Designing a minibinder against Ferredoxin-6

The binder covers a surface of Ferredoxin-6, from Alphaproteobacteria, where a helix bearing glutamates and aliphatic side chains lies beside loops containing serines and cysteines. All structures and outcomes here are computed, with no assay behind them.

Target sequence: MVKINFLDKTDNLKVIEAKEGSSLLDVAKKNNIDLEGSCGGDMLCSTCHVYILSKHLNKLKKQTIEEKEILELANNLKNNSRLACQIKVTKELSGLIFSIA

Starting binder, 92 residues: SRVDRLINAMKRLIKHIQMKKSAPHHEAFKALTKLFLKLRKAKRERASKAEVKAVAREIARKAREHKEILRGDREASRYAREVIRAAEEVIN

Folding the sequences together gives this model.
């Protein structure tokens, strides 16, 4: 299990437990975080837009061209924008901080 | 370009419909997102004019279909008309 930090709208951190190999979207849903992902786990889902707020951004697997194109459909796109369904939890992501976009 | 205008029209429509929770909006979102990626791929790979027009025809057909299904959503209808018009510019 890997510890992940969710930063909510009131700037409170919630520590959640994540199984290695799970997507960040699945982890968020399992922990009752109100993150959209309405396509039933379909990787084409632009609704699971998050910001990666920690230095772990550099440790994430490189974005596919498809993820970048889907992110064009997202509002408030930033350099640290990712799709939560495209992030697999690894040991290297321990302490990662994310917020809902 | 005509393809860029179609891409942008599709963005506006898809951004609107993805915020709606109804089953018809969800189906439109999935179908149009798939075609958006198909169009982006065609542009990225410098597909032939014939291939790009074929994708635009699929887009126009699906936009007309979902415009009718979503006719109670006035904004979706407006954006769908923009997509149809932009797709026809690519086709013609």
């Amino acid at each position: 299990m890997v510890k992940i930090n969710f930063l909510d709208k009131t700037d409170n951190l919630k520590v959640i437990e994540a199984k290695e190999g799970s997507s960040l979207l699945d982890v968020a849903k399992k922990n009752n975080i109100d993150l959209e992902g309405s396509c039933g786990g379909d990787m084409l889902c632009s609704t699971c837009h998050v910001y990666i707020l920690s230095k772990h951004l550099n440790k994430l697997k490189k974005q596919t061209i498809e993820e970048k194109e889907i992110l064009e459909l997202a509002n408030n796109l930033k350099n640290n924008s990712r799709l939560a369904c495209q992030i697999k939890v690894t040991k290297e992501l321990s302490g990662l901080i994310f917020s809902i976009a | 370009s005509r393809v860029d205008r179609l891409i942008n029209a599709m963005k506006r429509l898809i951004k609107h419909i993805q915020m709606k929770k109804s089953a018809p909006h969800h189906e439109a979102f999935k179908a149009l997102t798939k075609l958006f990626l198909k169009l982006r791929k065609a542009k990225r790979e410098r597909a032939s004019k014939a291939e790009v027009k074929a994708v635009a025809r699929e887009i126009a057909r699906k936009a007309r279909e979902h415009k009718e299904i979503l006719r109670g959503d006035r904004e979706a209808s407006r954006y769908a008309r923009e997509v149809i018009r932009a797709a026809e510019e690519v086709i013609n």

Initially, binder helix 1 sets K11, I14, K15 and Q18 around target L73, and binder helix 2 runs from target S38 and C39 to the acidic helix. Every mutation is in the binder. Each mutant is built on and compared with the reference, the best design so far.

Mutant 1. Q: Would K11->R with R44->K strengthen the binder's grip? A: No, the predicted grip is far weaker. In the reference, K11 forms a salt bridge with target E72, while R44 on helix 2 pairs with target E69 and rests on target I65. Both charges survive, yet the mutant cannot be placed reliably, so its contacts offer no explanation.

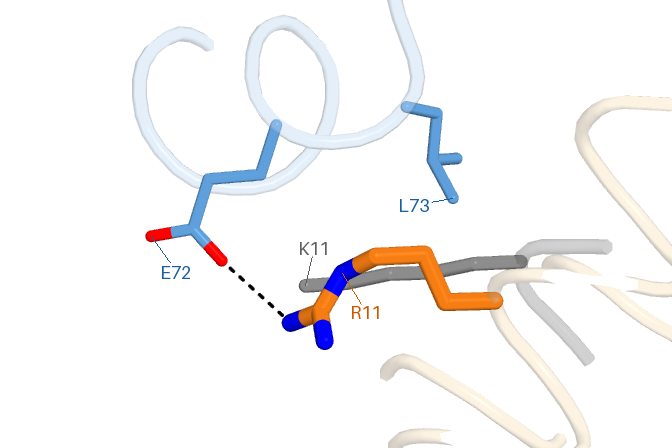
K11->R near target E72 and L73, with the old side chain gray, the new one orange and target residues blue. Throughout, dashed lines are the polar contacts of just the one model drawn; the text counts only contacts that most of the models share.

Mutant 2. Q: Does H26->K with R40->M lose or gain affinity? A: Neither, by prediction, and the reference stays. On helix 2, H26 lies against target S38, whereas lysine only grazes target E36. Methionine keeps R40's packing on target E69 but loses its salt bridge to target E72. A new bridge from R44 to target E66 may compensate.

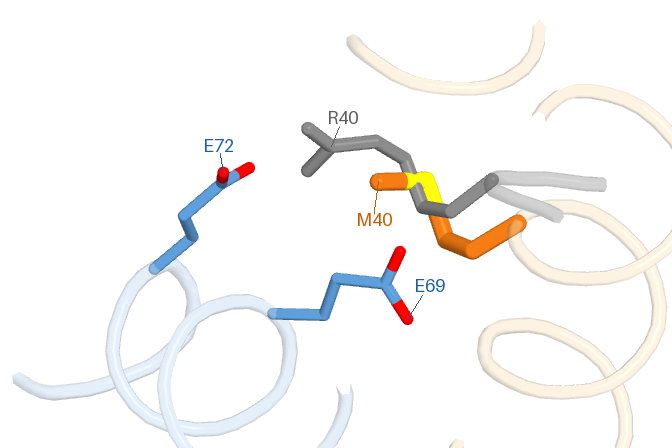
R40->M beside target E69 and E72.

Mutant 3. Q: How should K21->E, H26->E and R40->A together rank against the reference? A: Far below it in predicted binding. Binder loop residue 21 exchanges a salt bridge with target E36 for a close approach of like charges. Glutamate 26 finds no steady partner, and alanine 40 hardly reaches target E69. Repulsion and lost contacts probably add up.

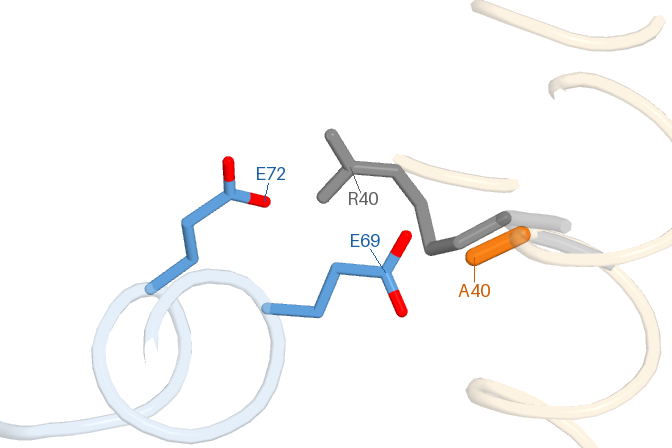
R40->A with target E69 and E72.

Mutant 4. Q: Where does R40->M with R44->E stand? A: Far behind the reference in modelled binding. Methionine barely meets target E69, and glutamate 44 puts a negative charge beside that same carboxylate. Since R40->M is tolerated in mutant 2, the charge reversal is the likelier cause.

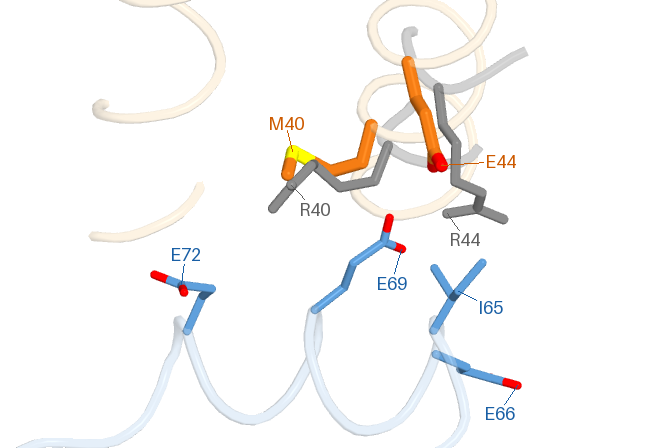
R44->E and R40->M near target I65, E66, E69 and E72.

Mutant 5. Q: Would L37->I with R44->V bind better or worse? A: Far worse, the prediction says. The reference packs L37 against target I70, and valine cannot reproduce R44's salt bridge to target E69. That loss may matter, but the mutant has no dependable pose to show it.

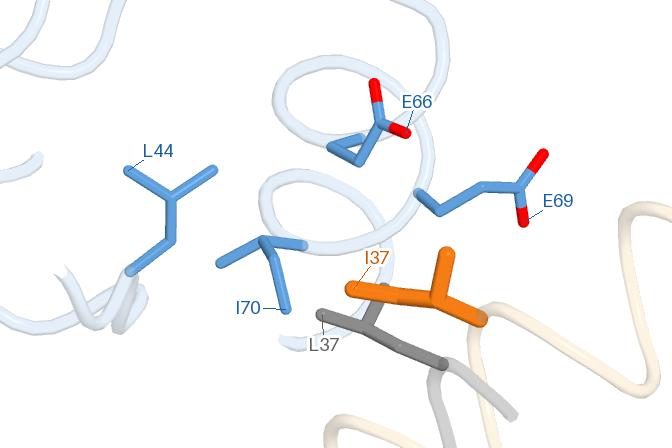
L37->I among target L44, E66, E69 and I70.

Mutant 6. Q: Would K21->T with R44->E tighten the grip? A: No, the modelled grip weakens greatly. Threonine loses the pairing with target E36, and glutamate again faces target E69. Removing positive charges from two acidic sites, and adding repulsion at one, plausibly explains the drop.

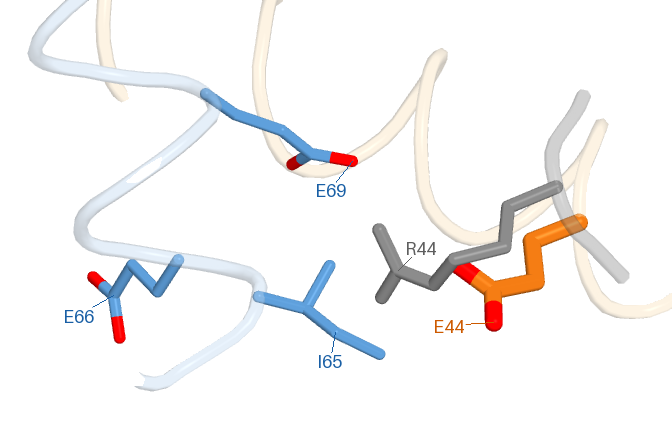
R44->E near target I65, E66 and E69.

Mutant 7. Q: Does K30->T with R40->S gain or lose affinity? A: It loses predicted affinity. Binder position 30 trades a glancing touch on target C39 for packing on target M43. Serine 40 gives up the bridge to target E72 and scarcely reaches target E69, which seems to outweigh the new contact.

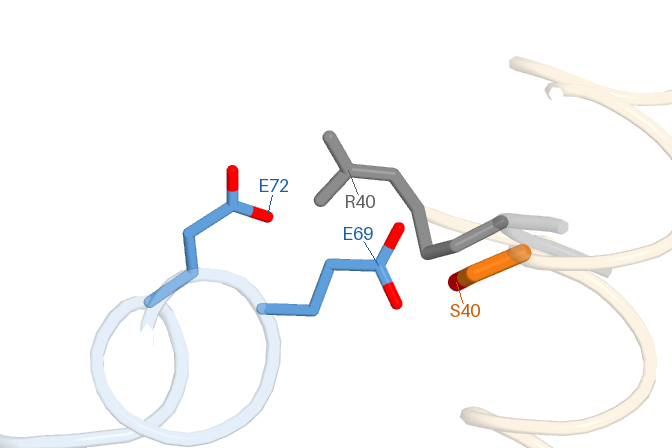
R40->S beside target E69 and E72.

Mutant 8. Q: How does F36->Y with A76->F rank? A: Level with the reference in computed binding, so neither is kept. Tyrosine preserves the ring's contact with target L73 and adds packing on target E69 and a hydrogen bond to its backbone. The cost of burying a hydroxyl may cancel the benefit. Position 76, on binder helix 4, has no steady target contact either way.

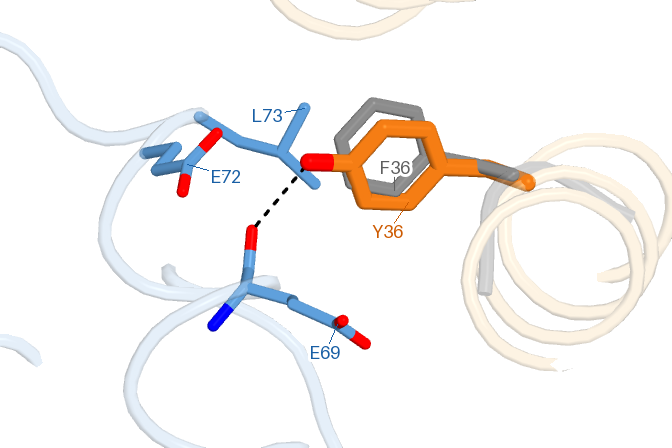
F36->Y with target E69, E72 and L73.

Mutant 9. Q: Where do M19->I, H26->K and L37->V leave the binder? A: Ahead in predicted binding, making this the new reference. Isoleucine 19 brushes target N75, where methionine had no steady contact, and K15 now packs on that asparagine and hydrogen-bonds to it through its own backbone. Valine still meets target I70, lysine 26 leaves target S38 to graze target E36, and R44 adds a bridge to target E66. No single mutation can take the credit.

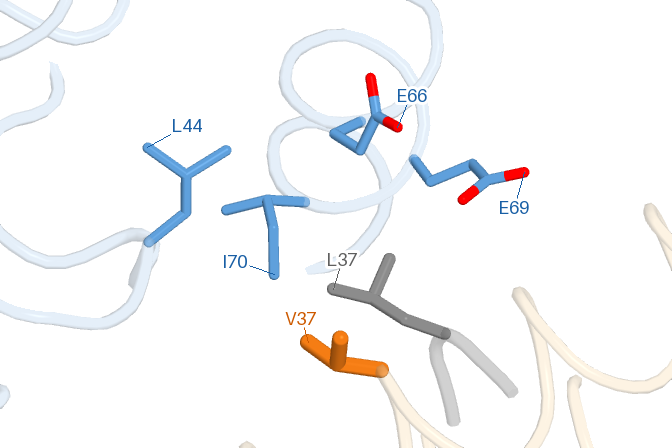
L37->V among target L44, E66, E69 and I70.

Mutant 10. Q: Would V37->I with R44->M bind better or worse? A: Far worse, as modelled. Both positions keep their packing, on target I70 and I65 respectively, but the salt bridges to target E66 and E69 vanish, as do K15's contacts with target N75. Nonpolar contact alone appears insufficient at binder position 44.

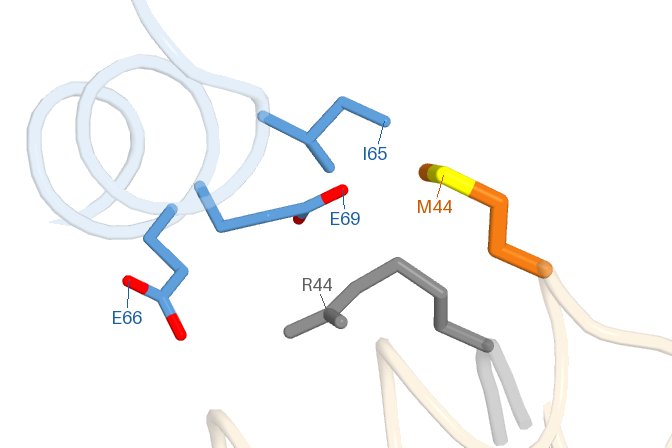
R44->M near target I65, E66 and E69.

Mutant 11. Q: Would F29->V, K34->R and K67->A strengthen the grip? A: No, predicted binding stays roughly where it was, and the reference stands. F29 packs against target C45 and T47, while valine only skims target L44 and C45. Binder position 34 shifts from target M43 to L44, and position 67 on helix 3 makes no steady contact. New packing of T33 on target L44 and L73 may offset the lost ring.

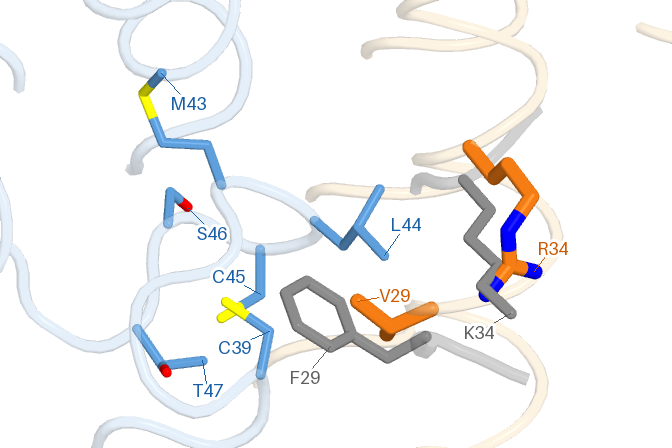
F29->V and K34->R near target M43, L44, C45 and T47.

Mutant 12. Q: Does F29->L with V37->L lose or gain affinity? A: It gains predicted affinity and becomes the reference. Leucine 29 settles against target S38 and C45, and the restored leucine 37 reaches target E66 as well as I70. Q18 gains hydrogen bonds with target S38 and S46, although K15 lets go of target N75. The pair may seat the binder better against the loops.

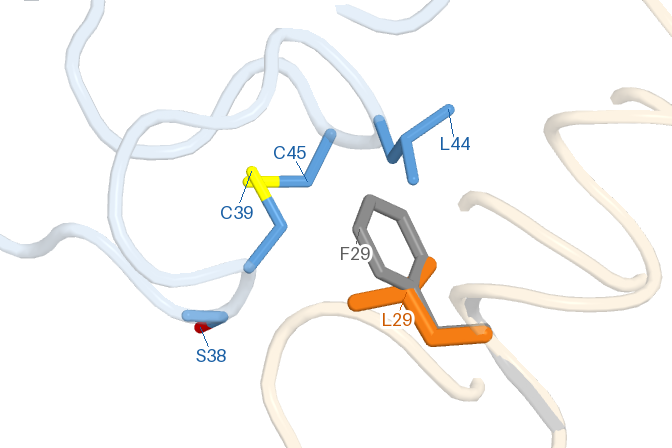
F29->L near target S38, C39, L44 and C45, with the old binder laid onto the new pose.

Mutant 13. Q: How should K11->R with R40->F be ranked? A: Far below the reference in predicted binding. Arginine 11 retains contact with target L73 and phenylalanine with target E69, but both salt bridges to target E72 disappear. Leaving that carboxylate without either partner is a likely cost.

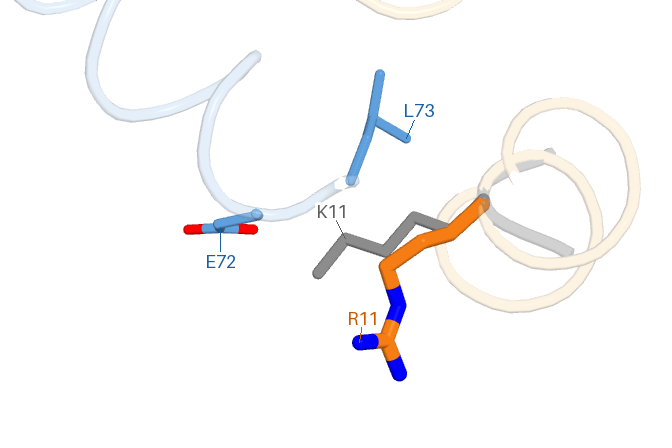
K11->R beside target E72 and L73.

Mutant 14. Q: Where does Q18->V with T33->V stand? A: Far behind in computed binding. Q18 hydrogen-bonds with target S38, S46 and L73, whereas valine keeps only the packing on target T47. Valine 33 broadens its nonpolar contacts but loses threonine's bond to the backbone of target L44. The extra packing apparently cannot replace this polar network.

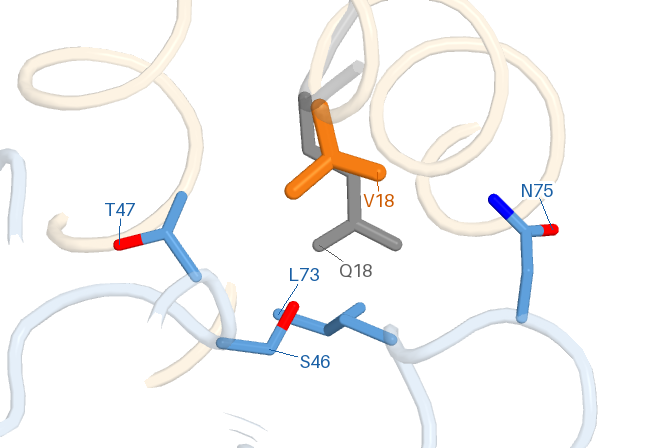
Q18->V near target S46, T47 and L73, with the old binder laid onto the new pose.

Mutant 15. Q: Would Q18->K, L29->Q and T33->P bind better or worse? A: Far worse, by prediction. Of Q18's network, lysine keeps just the bond to the backbone of target S46. Glutamine 29 loses leucine's packing on target S38 and C45. Proline gives up the contacts with target L44 and may also distort binder helix 2.

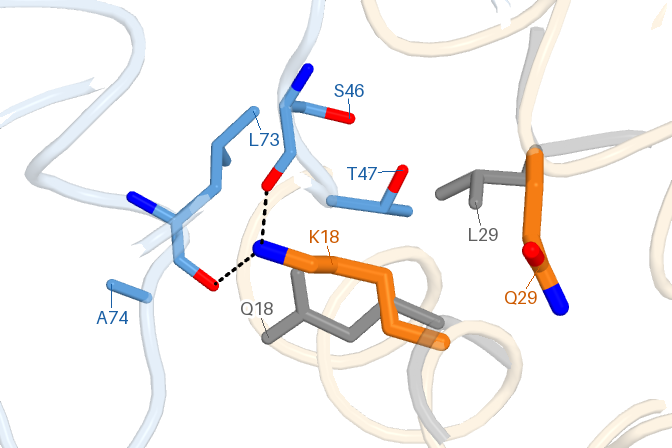
Q18->K and L29->Q near target S46, T47 and L73, with the old binder laid onto the new pose.

Mutant 16. Q: Would L37->Y with R44->E strengthen the grip? A: No, the expected grip is much weaker. Tyrosine adds bulk where leucine meets target E66 and I70, and glutamate reverses the charge paired with target E66 and E69. Either could hurt, but no trustworthy pose emerges to show how.

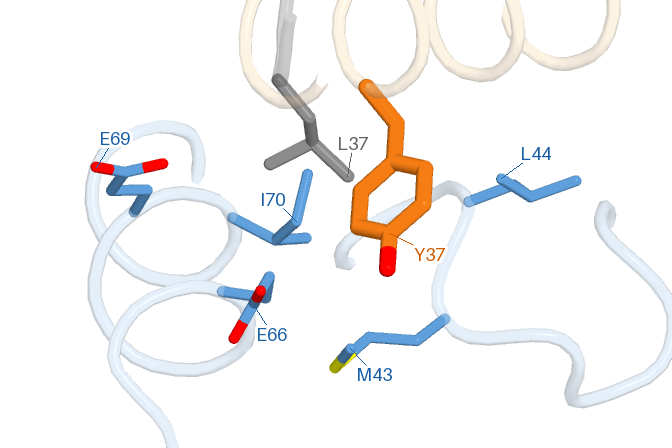
L37->Y among target M43, L44, E66, E69 and I70.

Mutant 17. Q: Does K15->R with F36->W lose or gain affinity? A: It gains modelled affinity, and both mutations enter the reference. Arginine keeps lysine's packing on target L73 and adds hydrogen bonds to that residue's backbone and to target N75. Tryptophan covers target I70 as well as E69 and L73. Together these seem to outweigh K11 trading its packing and salt bridge for a bond to the backbone of target E72.

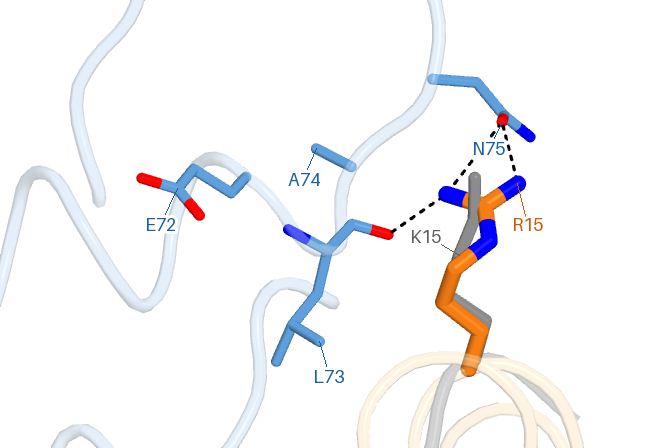
K15->R with target E72, L73, A74 and N75.

Mutant 18. Q: How does K21->H with W36->A rank? A: Far below the reference in predicted binding. Histidine, usually neutral, only brushes target E36 where lysine forms a salt bridge. Alanine abandons the ring's packing on target E69, I70 and L73, and R15's contacts rearrange. Both mutations plausibly contribute.

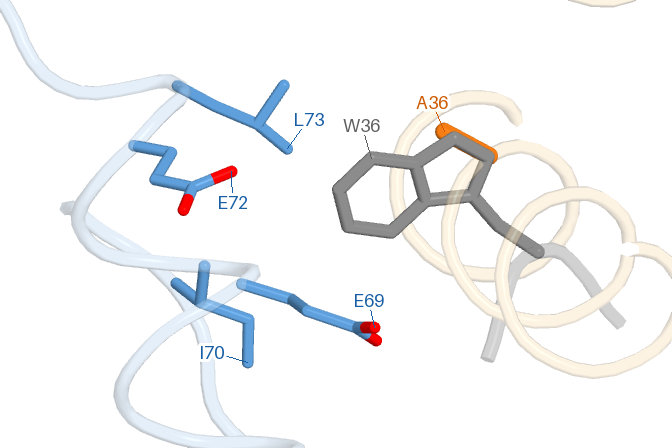
W36->A near target E69, I70, E72 and L73.

Mutant 19. Q: Where does L29->Y with K30->G stand? A: Far behind in modelled binding. Tyrosine leaves target S38 and C39 for target M43 and L44, bonding to the latter's backbone, while glycine loses lysine's packing on target C39 and L44. Q18's bond to target S38 and T33's to target L44 also go, suggesting a poorer fit against the loops. Glycine may loosen helix 2 as well.

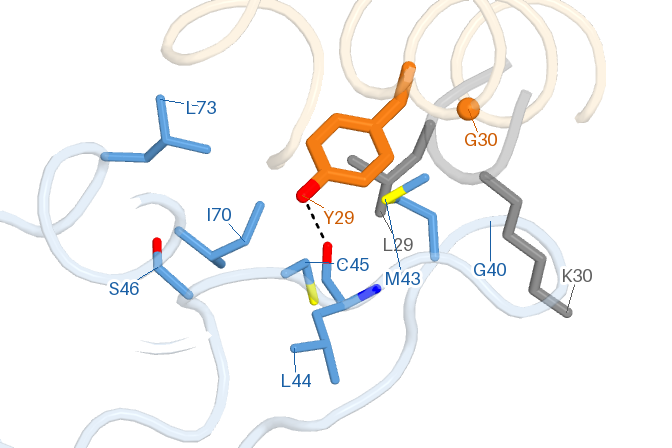
L29->Y and K30->G near target M43, L44 and C45.

The best design overall is mutant 17, predicted to bind far better than the start. It carries K15->R, M19->I, H26->K, F29->L and F36->W, with position 37 back at leucine.

Final sequence: SRVDRLINAMKRLIRHIQIKKSAPHKEALKALTKLWLKLRKAKRERASKAEVKAVAREIARKAREHKEILRGDREASRYAREVIRAAEEVIN

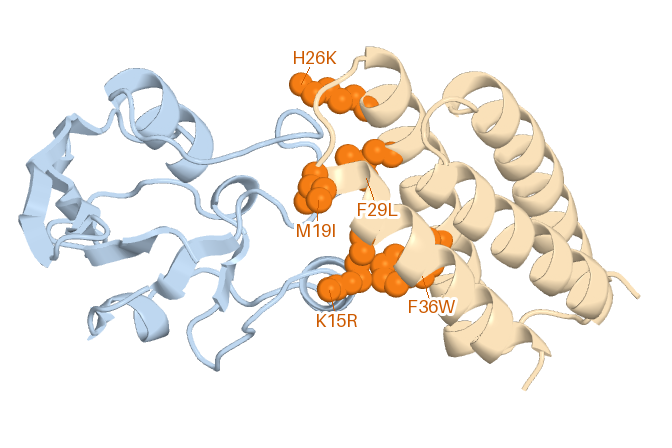
The final complex, with the target pale blue, the binder pale orange and side chains that differ from the start as orange spheres.

Against this target, the predictions favor positive side chains opposite the glutamates: binder R44 for target E66 and E69, R40 for target E69 and E72, and K21 for target E36. Every mutant replacing R44 fares far worse, even with lysine, though each carries another mutation. Position 40 tolerates methionine in one setting. Lysine remains the safer choice at binder position 11, beside target E72.

Between the charged sites, the predictions favor nonpolar cover of target I70 and L73 by binder I14, an aliphatic residue at 37 and a large aromatic at 36. The target's loops suit leucine at binder position 29, long side chains at 30 and 34, and hydrogen bonds from R15, Q18 and T33. With the caution that the mutations come in combinations, the predictions argue against acidic residues at binder positions 21 and 44, small ones at 36 and 40, proline or glycine in the contacting stretch of helix 2, and trading Q18's hydrogen bonds for packing.